# A minibinder against a Devosia cytochrome c domain

The target was a c-type cytochrome domain-containing protein from Devosia sp., possibly a single domain of a longer chain.

Target sequence: MRLVCALLIWPIMSFAAHAGDDQSEASPPDWSTVGVIFSEHCTMCHGPQGAARGLRLDNYADAVAGGDNGPVLLGGNAKSSELIRRLQGVSTPRMPFLSYPLSDETIELIARWIDAGMPDAK

Starting binder, 66 residues: QSAEERRRERILEYMRRAIRHFLREDARRKGRRPLSPEELERRVERRVQRELRKLGWKYYEEQDDW

Backbone model:
């Protein structure tokens, strides 16, 4: 009748399962956040007044559709998305063109959006 | 106007837009007063010419391949 001390599993499992579930980091950004970033840094050259290489980043449908050479956003695979590779400078020219690079934090936020499948604002 | 001239005009326009954005952001990051429109455009044009002298038209024409 003294085998109840073998209950090692229960306290740790409950604690671990509940502690991490509602972190805001688990909630990916959507287009309402990412579209603002693009409007501040990209759409002066990738917008309605002229889309360098046919790439429009000023609205969701056109951003997902990509440019003259095809998609630059690969849903579920930010690391291989050409947009991310250009922001990081792995592909040249580094974007934004002739301007300050985006911070690593901002690039990571865009990457999380892509990895989540590029959720639209609506 | 030839197709090559139209292409170069587009490249110049994209260079000006990019450099203008950069100069505004640089002034903001350094806590400086915004440049007047005239000063901004003068610096934009100087930077465009410097970039073209440094790397040449061929370099910037290849940037249109993305």
């Amino acid at each position: 009748m003294r085998l109840v001390c073998a209950l090692l599993i229960w306290p740790i499992m409950s604690f671990a399962a509940h502690a991490g579930d509602d972190q805001s980091e688990a909630s990916p950004p959507d287009w309402s956040t990412v579209g603002v970033i693009f409007s501040e840094h990209c759409t002066m050259c990738h917008g309605p007044q002229g889309a360098a290489r046919g790439l429009r980043l000023d609205n969701y449908a056109d951003a997902v559709a990509g440019g003259d050479n095809g998609p630059v956003l690969l849903g579920g695979n930010a690391k291989s998305s050409e947009l991310i590779r250009r922001l990081q400078g792995v592909s040249t020219p580094r974007m934004p063109f002739l301007s300050y690079p985006l911070s690593d934090e901002t690039i990571e936020l865009i990457a999380r959006w892509i990895d989540a499948g590029m959720p639209d604002a609506k | 106007q030839s197709a090559e001239e139209r292409r170069r005009e587009r490249i110049l326009e994209y260079m000006r837009r990019a450099i203008r954005h950069f100069l505004r952001e640089d002034a903001r990051r350094k806590g400086r007063r915004p440049l007047s429109p005239e000063e901004l455009e003068r610096r934009v044009e100087r930077r465009v010419q410097r970039e073209l002298r440094k790397l040449g038209w061929k370099y910037y024409e290849e940037q249109d391949d993305w």

The site consisted mostly of target loops, including M44 to L55, N69, V72 and T92 to Y100, along with helical residues such as R86. All structures and binding effects described here were computed, and none was measured. A script chose the edits, and each mutant was built on and compared with the baseline, meaning the best design up to that point. Edited positions always belong to the binder.

## The M44 and L98 surfaces

The first mutant was K30R/E51M. K30, in helix 1, had grazed the target's Y100, and E51, in helix 2, had rested against its L98. This variant may well bind far less tightly than the baseline. No reliable pose emerged, so the contacts could not explain the result, and both edits were dropped.

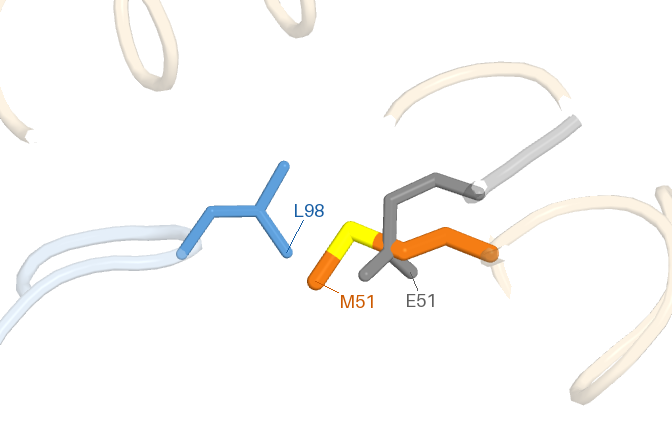
E51M beside target L98, with the old side chain gray, the new one orange and target residues blue, as in all close-ups. Each close-up shows one of several predicted models, with close polar atoms joined by dashes; the text follows the consensus of the predictions, so the two can differ.

H21F/Q63I changed a helix 1 histidine lying against the target's M44 and a helix 3 glutamine lying against its P93. After these edits, the binder likely binds far more tightly, and it became the baseline. F21 stayed on M44, while I63 touched both P93 and the target's F97 and made a backbone hydrogen bond to its R53. The binder's Y14 also moved its hydrogen bond from target A52 to R53. Nonpolar side chains probably suited these greasy surfaces better, though the gain could not be assigned to either edit.

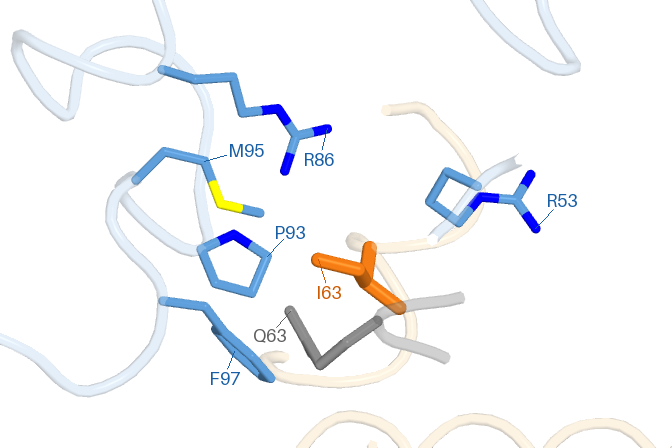
Q63I among target R53, R86, P93, M95 and F97.

F21W/Y60R enlarged the ring on the target's M44 and replaced a helix 3 tyrosine that covered its F97 and L98. The computed call was far worse, with no dependable pose. Tryptophan may have been too bulky, or arginine a poor cover for hydrophobic residues.

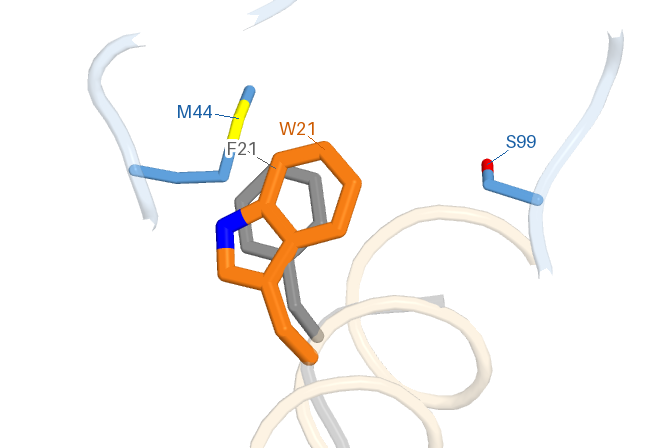
F21W near target M44 and S99, with the mutant laid onto the earlier pose.

Y60Q/E62M replaced that same tyrosine, along with a glutamate that hydrogen-bonded to the target's T92 and, through its backbone, to R86. This mutant may well bind much more weakly than the baseline. The pose shifted, Q60 found no stable partner, and M62 settled against the target's F97. Losing both an aromatic cover and a polar anchor probably unseated helix 3.

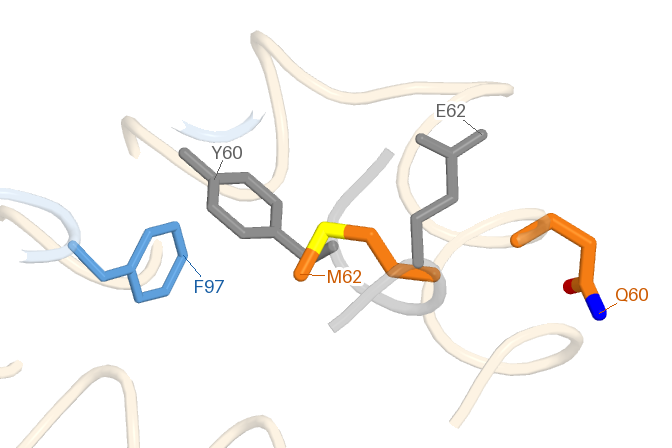
E62M and Y60Q near target F97, with the old binder laid onto the new pose.

I19V/D26V altered two helix 1 residues, I19 against the target's L98 and D26 hydrogen-bonded to its Y100. The resulting binder likely binds far more loosely. Each valine touched the same partner as before, but the hydrogen bond was gone. That loss, thinner coverage of L98 or valine's modest helix propensity could have been responsible.

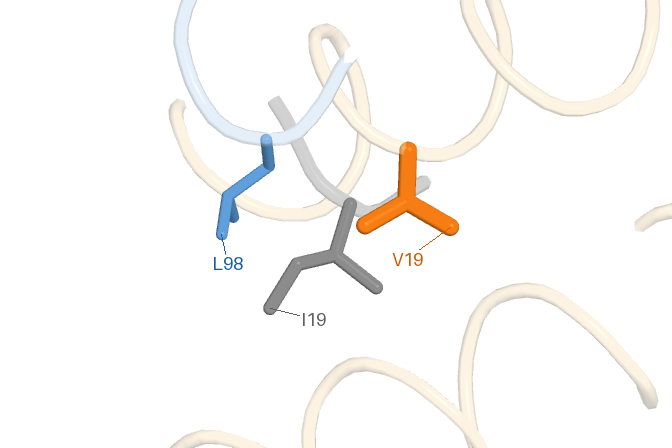
I19V beside target L98.

## The R53 and F97 region

In I63L/D64Q, the isoleucine had contacted the target's P93 and F97, and the aspartate had formed a salt bridge with its R53. Both had backbone hydrogen bonds to R53, and D64 another to target N69. The prediction was far worse. L63 kept the nonpolar contacts, but of those polar links only the backbone bond from position 64 to R53 survived. The binder's Y14 also left R53, suggesting a general loosening around that arginine.

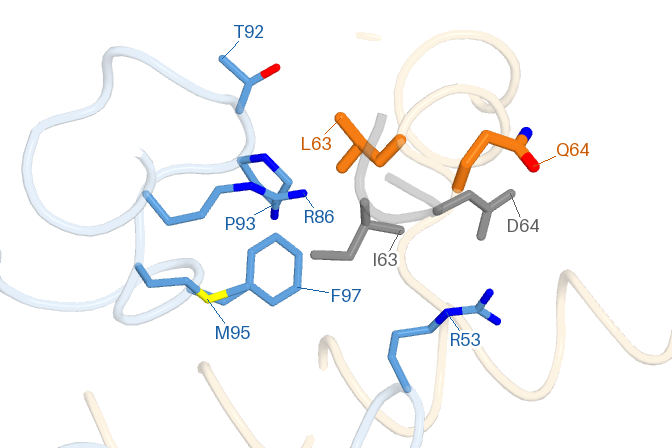
I63L and D64Q with target R53, R86, T92, P93, M95 and F97.

M15A/A18L exchanged bulk along helix 1, where M15 had lain across the target's F97 and L98, and A18 against F97. This variant may well bind far less tightly than the baseline, and it gave no trustworthy pose. Alanine may have left a gap at position 15, while leucine may have crowded the close approach at 18.

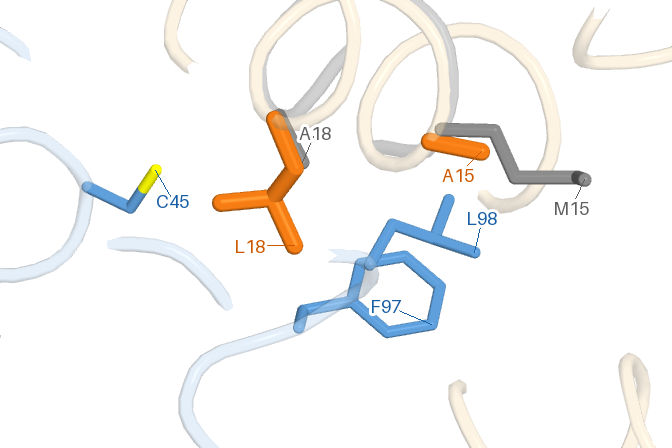
A18L and M15A near target C45, F97 and L98, with the mutant laid onto the earlier pose.

M15I/F21R put a branched residue in place of that methionine and a charged one in place of the ring on the target's M44. With this pair, the binder likely binds much more loosely. Again the model could not place it reliably. Isoleucine may have lacked methionine's reach, and arginine may have suited M44 poorly.

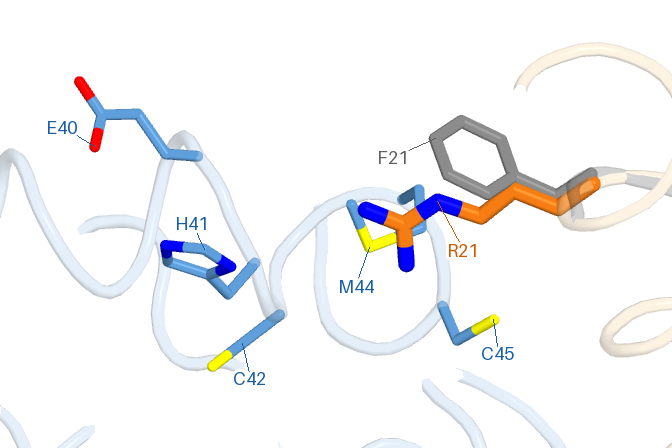
F21R near target E40, H41, C42, M44 and C45, with the mutant laid onto the earlier pose.

Y14M/E62Q replaced a helix 1 tyrosine that touched the target's A52, R53 and F97 and hydrogen-bonded to the R53 backbone. It also neutralized the glutamate bonded to target T92 and R86. The computed call was better, and both edits were carried forward. Q62 kept both bonds, while M14 only brushed A52 and F97. A close approach between the binder's R10 and the target's R53 also disappeared. Relief of that repulsion may have helped, but the contacts did not fully explain the gain.

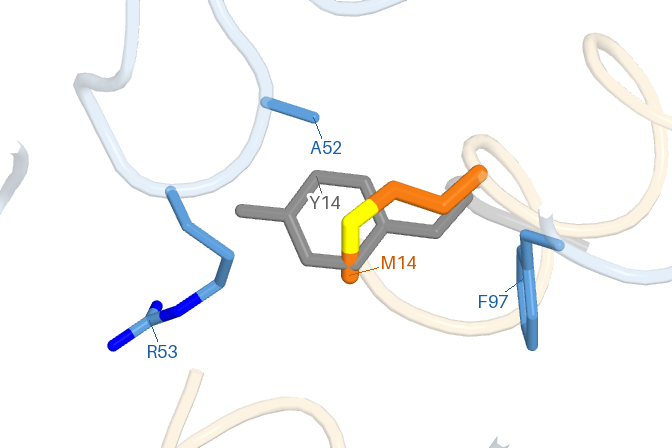
Y14M beside target A52, R53 and F97.

D64E/D65N edited the end of helix 3. D64 had held the salt bridge to the target's R53 and backbone bonds to R53 and N69, and D65 a backbone bond to N69. This mutant may well bind about as tightly as the baseline, which was retained. Those backbone bonds persisted, though E64 now lay against R53 without a salt bridge and the binder's I63 lost its bond there. The backbone links at 64 and 65 apparently mattered more than the exact side chains.

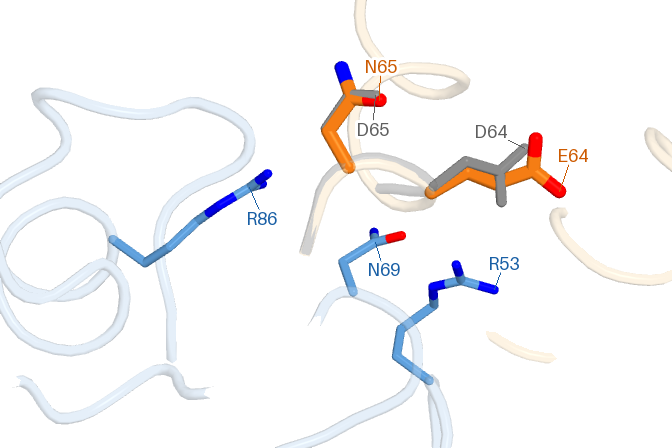
D64E and D65N with target R53, N69 and R86.

Y59F/D64L removed the hydroxyl from a helix 3 tyrosine lying on the target's T92 and P93, and made the aspartate at its R53 nonpolar. Afterward, the binder likely binds far more loosely. The pose moved, with F59 going to the target's F97, L64 hardly reaching A52 and R53, and the binder's M15 leaving F97 and L98. Leucine could not pair with arginine, which may have helped displace the helix.

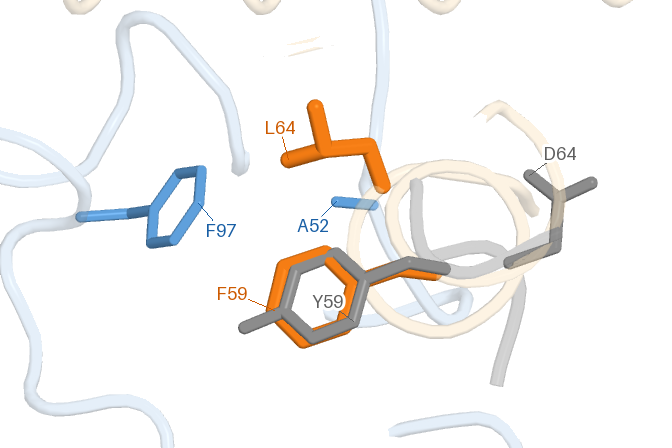
D64L and Y59F near target A52 and F97, with the old binder laid onto the new pose.

## The loop from T92 to Y100

F22L/D65E changed a helix 1 ring resting on the target's S99 and Y100, and the aspartate whose backbone bonded to its N69. The predicted verdict was far worse. E65 kept that bond, but L22 touched only Y100. The binder's R47 lost a hydrogen bond to the target's L98 backbone, and its R10 again approached target R53. Leucine probably covered the loop less well than a flat ring.

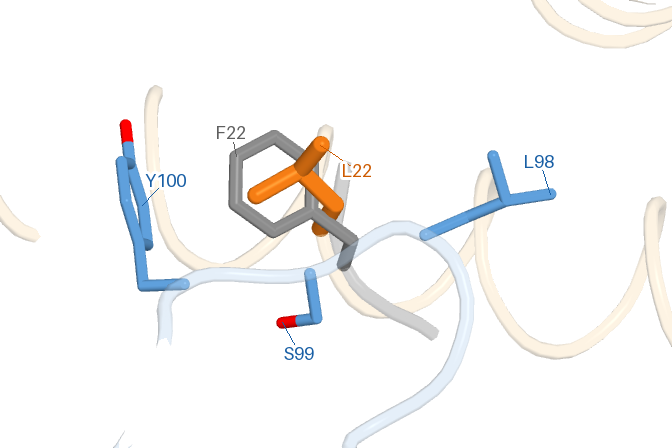
F22L beside target L98, S99 and Y100.

M15Q/R47K changed the methionine on the target's F97 and L98, and the helix 2 arginine that lay against L98 and bonded to its backbone. This variant may well bind much less tightly than the baseline. No convincing pose was found. Glutamine may have been too polar for the patch, and lysine may have failed to reproduce arginine's bonding geometry.

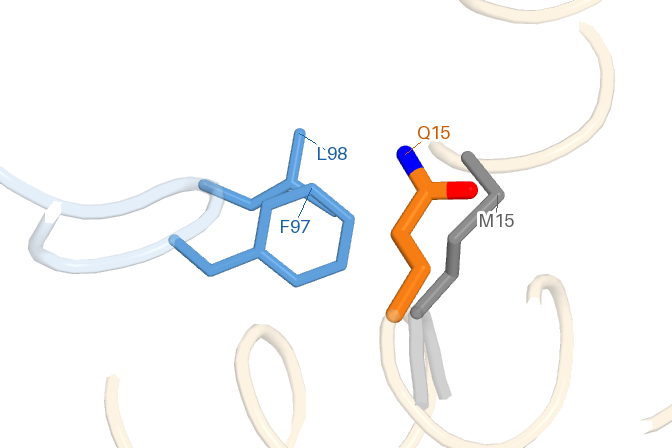
M15Q near target F97 and L98, with the mutant laid onto the earlier pose.

F21L/Q62V made aliphatic residues of the ring on the target's M44 and the glutamine bonded to its T92 and R86. After these edits, the binder likely binds far more weakly. L21 still met M44, but V62 made neither bond and merely skimmed target P93. The binder's Y59 left T92 and P93, and its R47 lost the bond to L98, suggesting that position 62 had helped steady its surroundings.

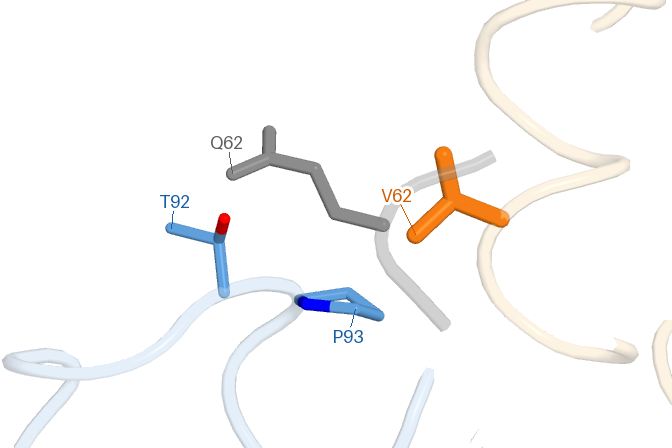
Q62V beside target T92 and P93.

F22Y/D26E added a hydroxyl to the ring on the target's S99 and Y100, and lengthened an aspartate that by then only grazed Y100. The computed call was worse, though less severely so. Y22 kept both contacts and gained a hydrogen bond to Y100, while E26 remained marginal. The contacts did not explain the decline, and the extra bond was no guarantee of improvement.

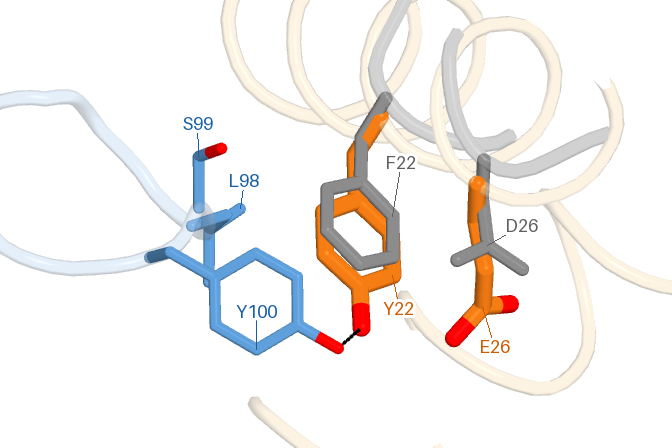
F22Y and D26E near target L98, S99 and Y100.

## Helix 3, the C-terminus and the helix 1 rings

Y59F/D64N paired the edit of the tyrosine on the target's T92 and P93 with an amide in place of the aspartate at its R53 and N69. This mutant may well bind far less tightly than the baseline. F59 had no consistent contact, N64 kept only its backbone bond to R53, and the binder's Q62 and R47 lost their hydrogen bonds. Both Y59F mutants had also removed the charge at 64, so the hydroxyl's role could not be separated from the acid's.

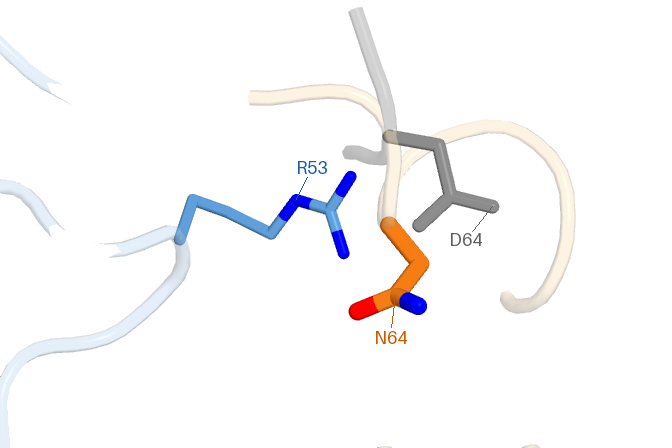
D64N beside target R53.

F22V/W66E shrank the ring on the target's S99 and Y100 and replaced the terminal tryptophan. W66 had nestled among target H46, R53, L55, V72, E82, L83, R86 and M95, with a hydrogen bond to H46 and a backbone bond to N69. So edited, the binder likely binds far more loosely, and no credible pose remained. Glutamate was probably a poor filler for this partly hydrophobic pocket, although F22V may also have contributed.

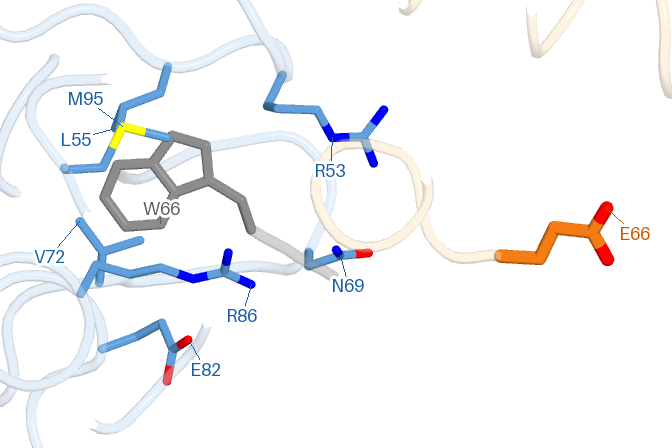
W66E among target R53, L55, N69, V72, E82, R86 and M95, with the mutant laid onto the earlier pose.

F22Y/R47H revisited the ring on the target's S99 and Y100, together with the arginine bonded to its L98. The prediction was far worse. Y22 kept its packing, but H47 made no lasting contact, and the binder's R10 again neared target R53. Histidine was probably too short to reach the L98 backbone.

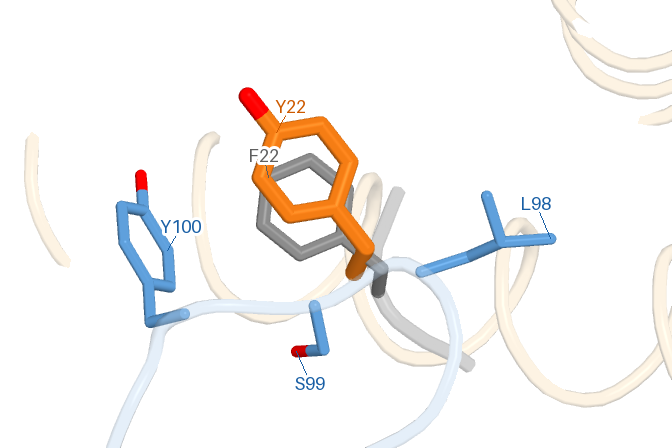
F22Y beside target L98, S99 and Y100.

F21Y/Q62Y placed tyrosines at the ring on the target's M44 and at the glutamine bonded to its T92 and R86. This variant may well bind much more weakly than the baseline. Y21 stayed on M44, reached target S99 and hydrogen-bonded to H41, but Y62 found no steady partner. The binder's M15, R47 and Y59 also lost contacts, which probably outweighed anything gained at position 21.

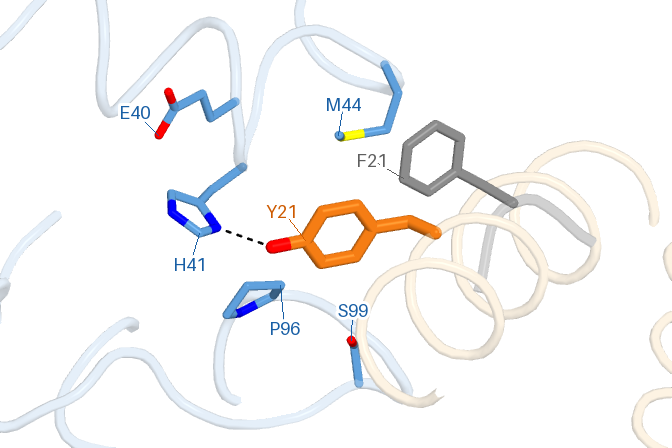
F21Y with target E40, H41, M44, P96 and S99.

## What the target wants from a binder

The best design carried Y14M/H21F/E62Q/Q63I. It was predicted to bind far better than the starting design, with a confidently modelled interface.

Final sequence: QSAEERRRERILEMMRRAIRFFLREDARRKGRRPLSPEELERRVERRVQRELRKLGWKYYEQIDDW

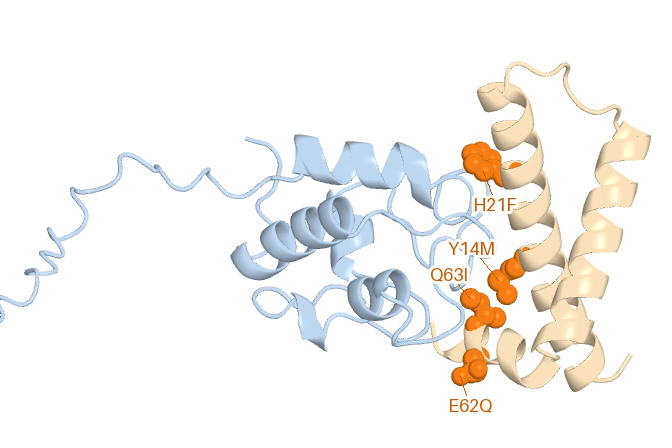
The final complex, with the target pale blue, the binder pale orange and side chains that differ from the start as orange spheres.

Because edits came in pairs, these preferences are inferences. The predictions favored hydrophobic cover over the target's F97 and L98, supplied by the binder's M15, I19, Y60 and I63 with a small A18 alongside. They favored phenylalanine at binder position 21 against target M44 and at 22 against S99 and Y100, tyrosine at 59 on T92 and P93, and tryptophan at 66 in the pocket by H46. Position 14 did not appear to need an aromatic ring.

For polar contacts, the predictions favored arginine at binder position 47 reaching the target's L98 backbone, glutamine or glutamate at 62 bonding to T92, and an acidic residue at 64 beside R53. Aspartate or asparagine served at 65, where the backbone made the link to target N69.

They weighed against shrinking the hydrophobic residues or making them polar, putting nonpolar or aromatic residues at 62, removing the charge at 64, and trading established contacts for a new hydrogen bond at the edge of the site.